A tyrosine on one strand of the target lay near the middle of this binding site, with hydrophobic side chains on one side and a glycine-containing stretch on the other. The target was a PUA domain-containing protein from Nitrososphaerota, possibly just one domain of it, and the binder was an 89-residue, three-helix miniprotein. Every structure and outcome here was a computed prediction, and none came from an assay.

Target sequence: MNYLYGEDIDKLFDKREIRYELSNNTNRLRFIYVDDKLFATIRANGTYALTIHGANILIDYPDYMRNCVMIKNDIEQFIRVGGSVFNKHIIDAGKNVLPDSEAIIVNENKKVIGVGKALTSNDIMKKSNKGAAIKVRHI

Starting binder: NSNSPESKEIIEELRRNIKLVREAKKEAAKNPLKLIILHMILSLKIQMLKAIRKMGGGPATPEEIAVLEEGAKVHDEAMDLLNEIARKQ

That tyrosine was Y48, and the binder's H39 hydrogen-bonded to it. Binder helix 2 supplied most of the packing, helix 3 reached toward target Y20 and L29, and helix 1 added salt bridges. Each step mutated the best binder so far, the working design.

## Step 1: L82W

L82W in the binder was expected to lower affinity sharply. The helix 3 leucine had only grazed target L29 and Y48. Tryptophan packed against target Y20 and L29, but helix 2 lost contacts, including the salt bridge from K45 to target D63. The bulky ring may have disturbed how the binder sat. We kept leucine.

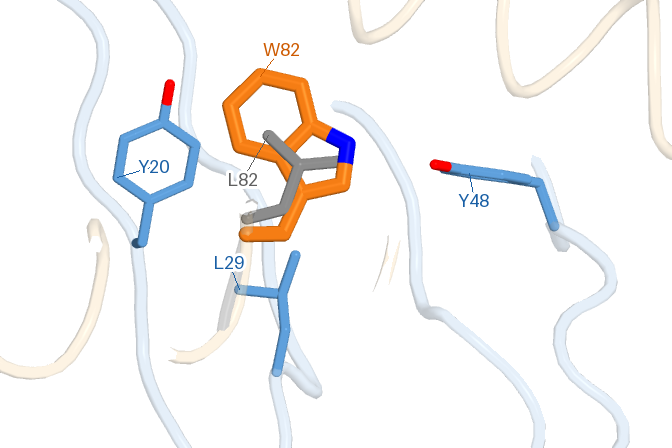
L82W beside target Y20, L29 and Y48, with the old side chain gray, the new one orange and target residues blue. The close-ups each come from a single predicted structure, whose polar contacts are dashed; only those that persist from model to model count as bonds in the text.

## Step 2: E13F

Next came E13F, predicted to do little to binding. This helix 1 position traded a salt bridge with target R66 for packing against target L4, perhaps an even exchange. Glutamate stayed.

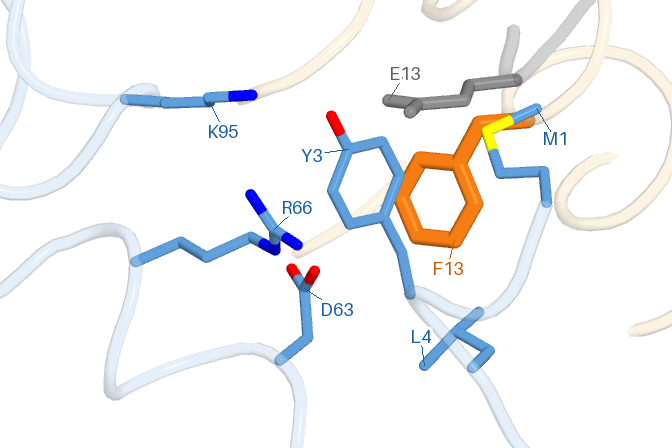
E13F among target L4, D63, R66 and K95.

## Step 3: P32R

The predicted effect of P32R was essentially nil. At the start of helix 2, proline and arginine alike only brushed target I18 and Y20, so the added charge found no partner. Proline remained.

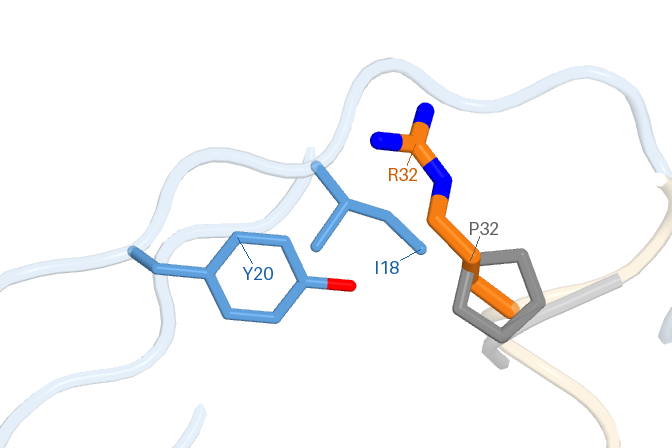
P32R near target I18 and Y20.

## Step 4: K45E/M55Q

K45E/M55Q was expected to leave affinity about intact. On helix 2, the charge reversal removed the salt bridge to target D63, and glutamine gave up methionine's packing on target L98. New contacts with target G46, T47 and L58 may have compensated. Neither mutation was kept.

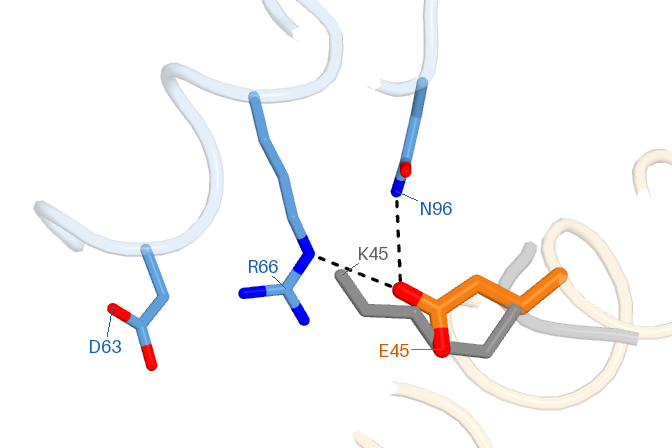
K45E near target D63, R66 and N96.

## Step 5: I37F/L44F

For I37F/L44F, the prediction was little change in binding. The ring at 37 still lay against target I9, F13 and L58, exchanging F39 for Y5 and L12. Further along helix 2, position 44 moved from target Y64 to E102. The larger side chains rearranged the packing without evident benefit, and we moved on without them.

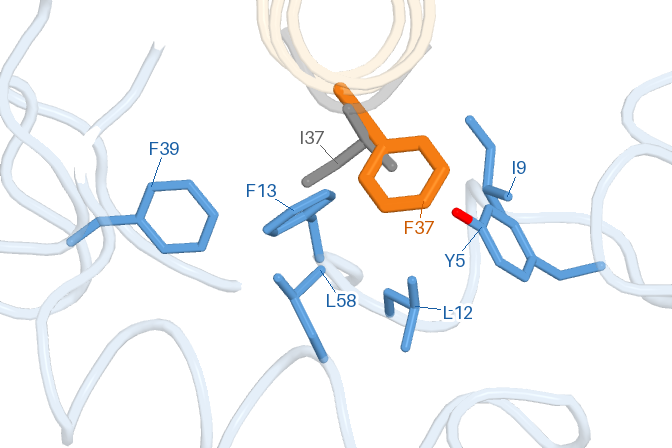
I37F among target Y5, I9, L12, F13, F39 and L58.

## Step 6: I41V/L44N

The predicted effect of I41V/L44N was favorable. Both helix 2 residues had packed on target Y64. Afterward, valine had no stable partner and asparagine only skimmed target Y64 and N67, while binder P32 reached target I18 and M40 reached target L58. Smaller side chains may have let the helix settle, though the contacts gave no clear explanation and neither mutation was tested alone. The pair entered the working design.

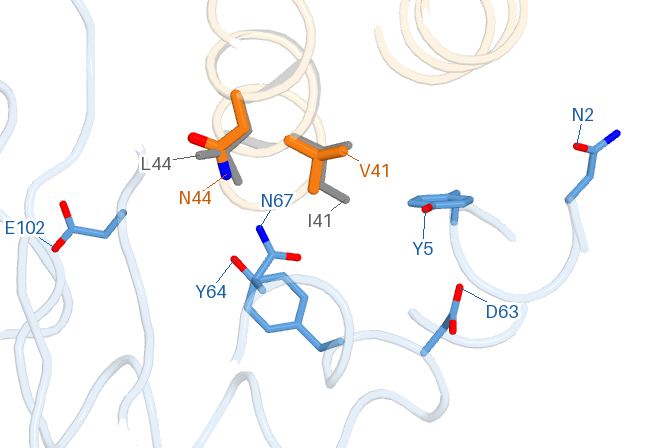
I41V/L44N near target Y5, D63, Y64, N67 and E102.

## Step 7: E6L

E6L was expected to leave affinity much as it was. Glutamate, early in helix 1, had no lasting contact, and leucine hardly reached target L98, probably too little to bury it usefully. It was dropped.

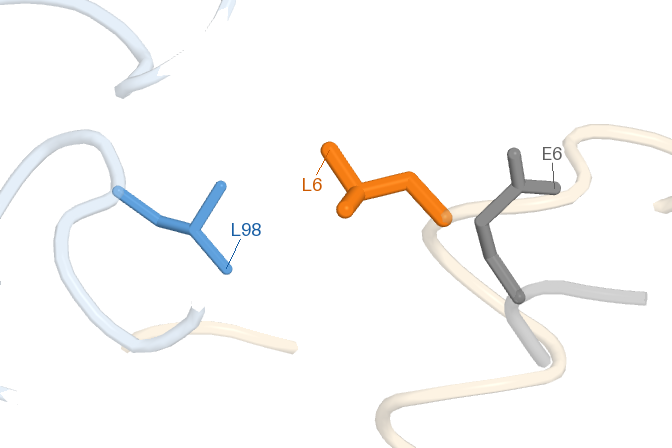
E6L near target L98.

## Step 8: K34R/N83Q

We turned to K34R/N83Q, and predicted binding hardly moved. Arginine on helix 2 preserved the salt bridge to target D10 and added packing on target I9. Glutamine on helix 3 preserved the hydrogen bond to the target L29 backbone. These conservative swaps did much the same jobs and were not adopted.

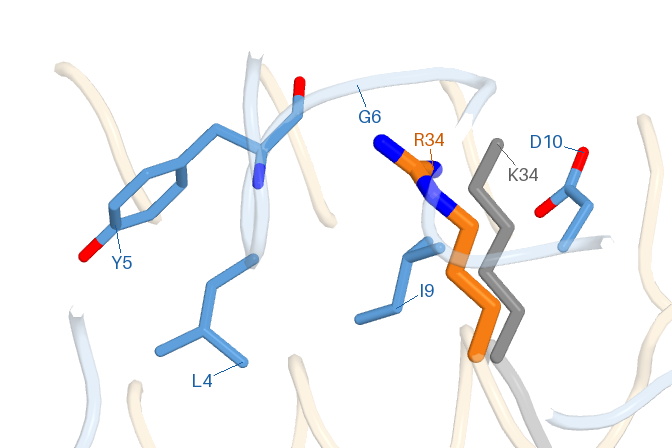
K34R beside target Y5, G6, I9 and D10.

## Step 9: L20A

L20A came out neutral for predicted binding. Alanine on helix 1 still packed against target Y5, suggesting that this contact did not need a long side chain. The working design kept its leucine.

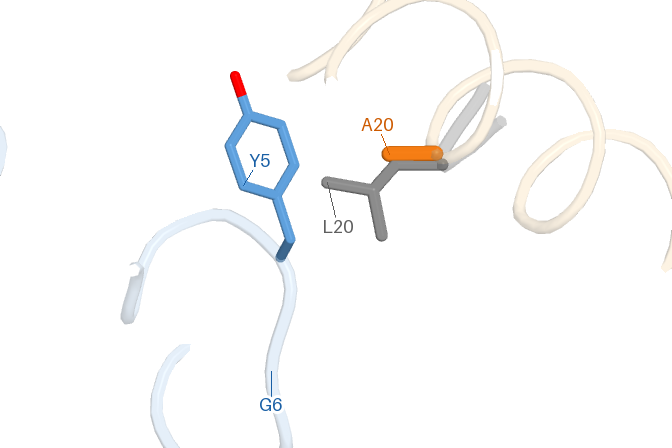
L20A beside target Y5 and G6.

## Step 10: M40V

M40V was expected to raise affinity. In the middle of helix 2, methionine had packed on target Y48, L50 and L58. Valine held Y48 and L58 and exchanged L50 for F39, while binder I36 also gained target F39 and binder N31 hydrogen-bonded to the target F13 backbone. A compact, less flexible hydrophobic side chain plausibly fitted this patch more snugly. Valine was carried forward.

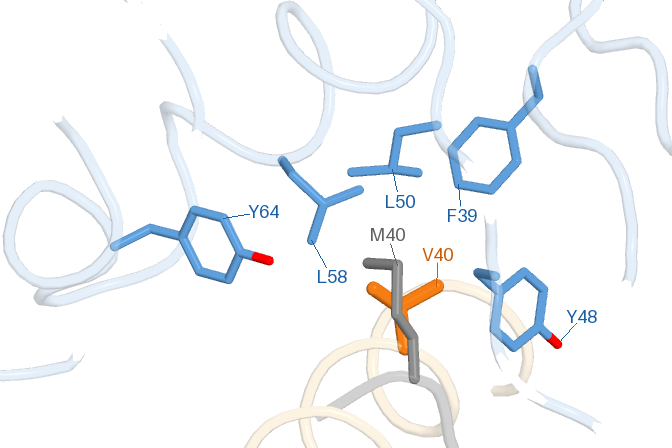
M40V among target F39, Y48, L50, L58 and Y64.

## Step 11: A51V/M79L

With A51V/M79L, the predicted call was no real change. Valine on helix 2 met target L98 just as alanine had. Leucine on helix 3 loosened methionine's hold on target I42 and G46, at no apparent cost to the pair. Both were set aside.

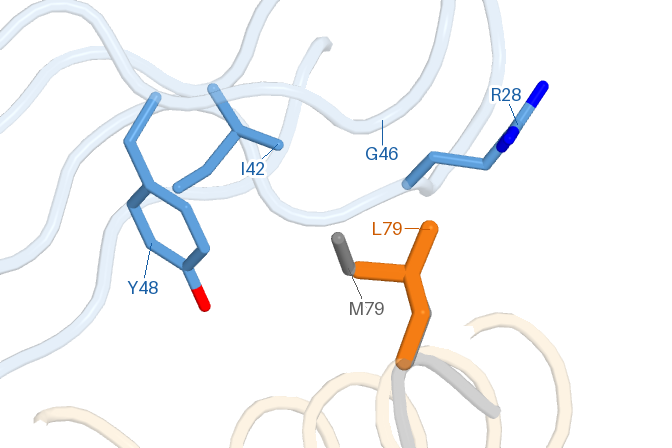
M79L near target R28, I42, G46 and Y48.

## Step 12: V40W/M79Y

The predicted effect of V40W/M79Y was unfavorable. Tryptophan lost target F39 and extended to L50 and N67, while tyrosine hydrogen-bonded to the target L29 backbone. Meanwhile binder I37 left target L12 and I57, and binder E27 came close to the like-charged target D10. Extra bulk may have displaced helix 2, but either mutation could have been responsible. We kept neither.

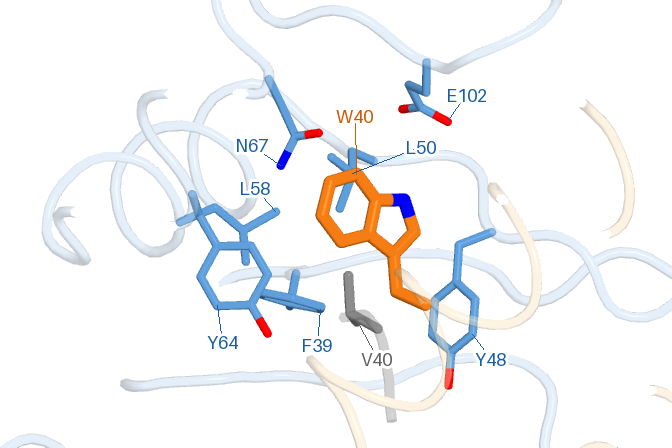
V40W among target F39, Y48, L50, L58 and N67.

## Step 13: R87M

R87M was expected to leave affinity roughly unchanged. Near the end of helix 3, arginine had packed on target L22 and hydrogen-bonded to the target N27 backbone, whereas methionine made only glancing contact. Binder N83 took over that bond and binder D80 paired with target R28, possibly offsetting the loss. Arginine stayed.

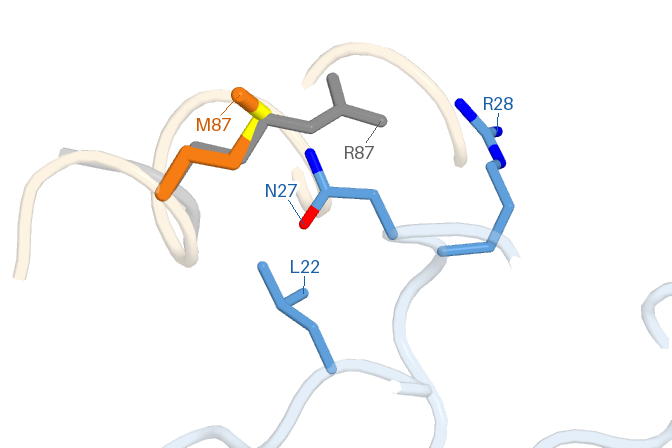
R87M near target L22, N27 and R28.

## Step 14: L33F/L82P

Then came L33F/L82P, predicted to weaken binding greatly. The binder shifted on the target, and phenylalanine on helix 2 packed on target F13, I18 and Y20, where leucine had met R16 and I18. Proline scarcely touched target L29. Lacking a backbone amide hydrogen, it may have distorted helix 3, although its effect was not isolated. The pair was discarded.

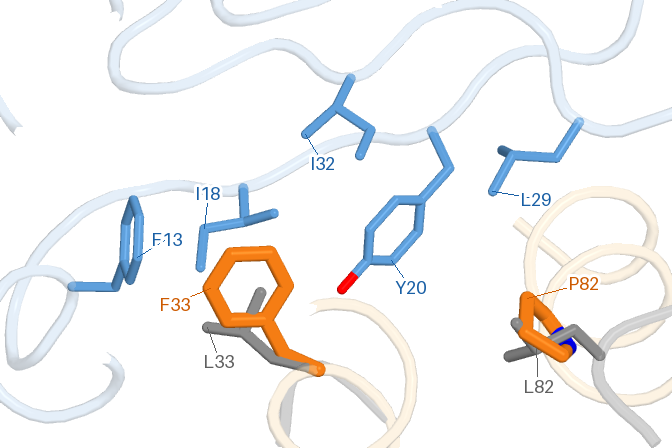
L33F/L82P near target F13, I18, Y20 and L29, with the old binder laid onto the new pose.

## Step 15: R16L/V40N

The predicted effect of R16L/V40N was strongly unfavorable. On helix 1, position 16 lost only a faint contact with target M1. Asparagine at 40 hydrogen-bonded to the target Y48 backbone but abandoned target F39 and L58. A polar amide in that hydrophobic patch seemed the likelier cause, though the mutations came together. Neither was retained.

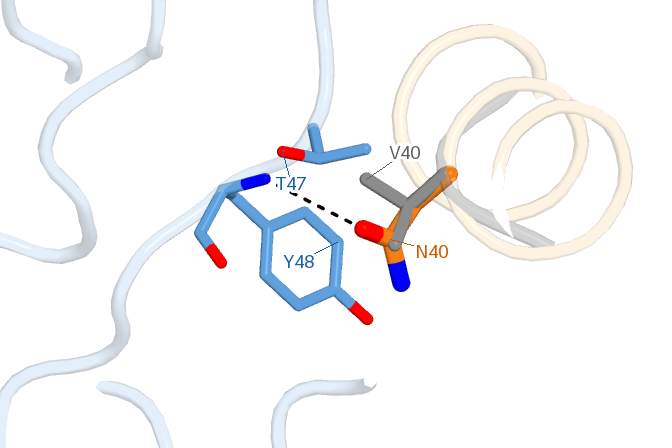
V40N beside target T47 and Y48, with the old binder laid onto the new pose.

## Step 16: M79L/N83Q

M79L/N83Q was expected to leave affinity about the same. On helix 3, leucine again sat loosely against target I42 and G46. Glutamine kept the bond to the target L29 backbone and added packing on target R28 and L29, perhaps balancing that loss. The working design stood.

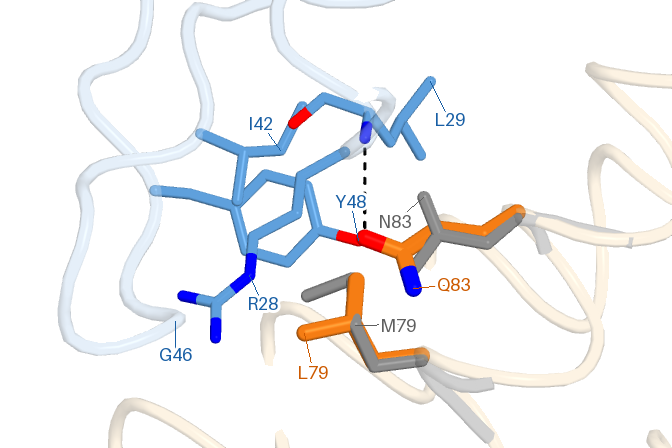
M79L/N83Q near target R28, L29, I42, G46 and Y48.

## What the predictions favored

The best design was the one from step 10, carrying M40V/I41V/L44N, and it was predicted to bind far better than the start. In its confidently modelled interface, binder V41 packed on target Y61 and N44 hydrogen-bonded to target Y64.

Final binder: NSNSPESKEIIEELRRNIKLVREAKKEAAKNPLKLIILHVVLSNKIQMLKAIRKMGGGPATPEEIAVLEEGAKVHDEAMDLLNEIARKQ

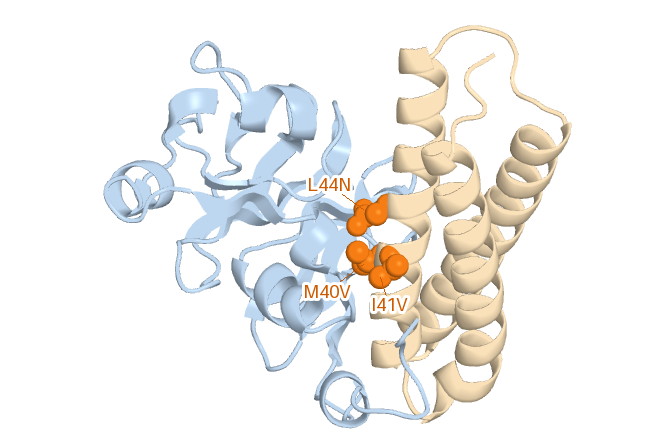
The final complex, with the target pale blue, the binder pale orange and side chains that differ from the start as orange spheres.

The predictions favored a helix 2 with modest hydrophobic side chains at its center: valine at 40 against target F39, Y48 and L58, supported by isoleucines at 36 and 37, with valine and asparagine together at 41 and 44. Binder L33 covered target I18, and M48, A51 and I52 covered target L98. Binder H39 bonded to target Y48, while H75, N83, R87 and Q89 bonded to the target backbone, although the bonds from H39, H75 and Q89 were never tested by mutation.

Peripheral positions such as binder 6, 13, 32 and 87 tolerated the changes tried, with no predicted gain. The choices to avoid were tryptophan at 82 and, less certainly because they came in pairs, proline at 82 and a very bulky or polar residue at 40. Against this target, the predictions favored a compact fit over added bulk.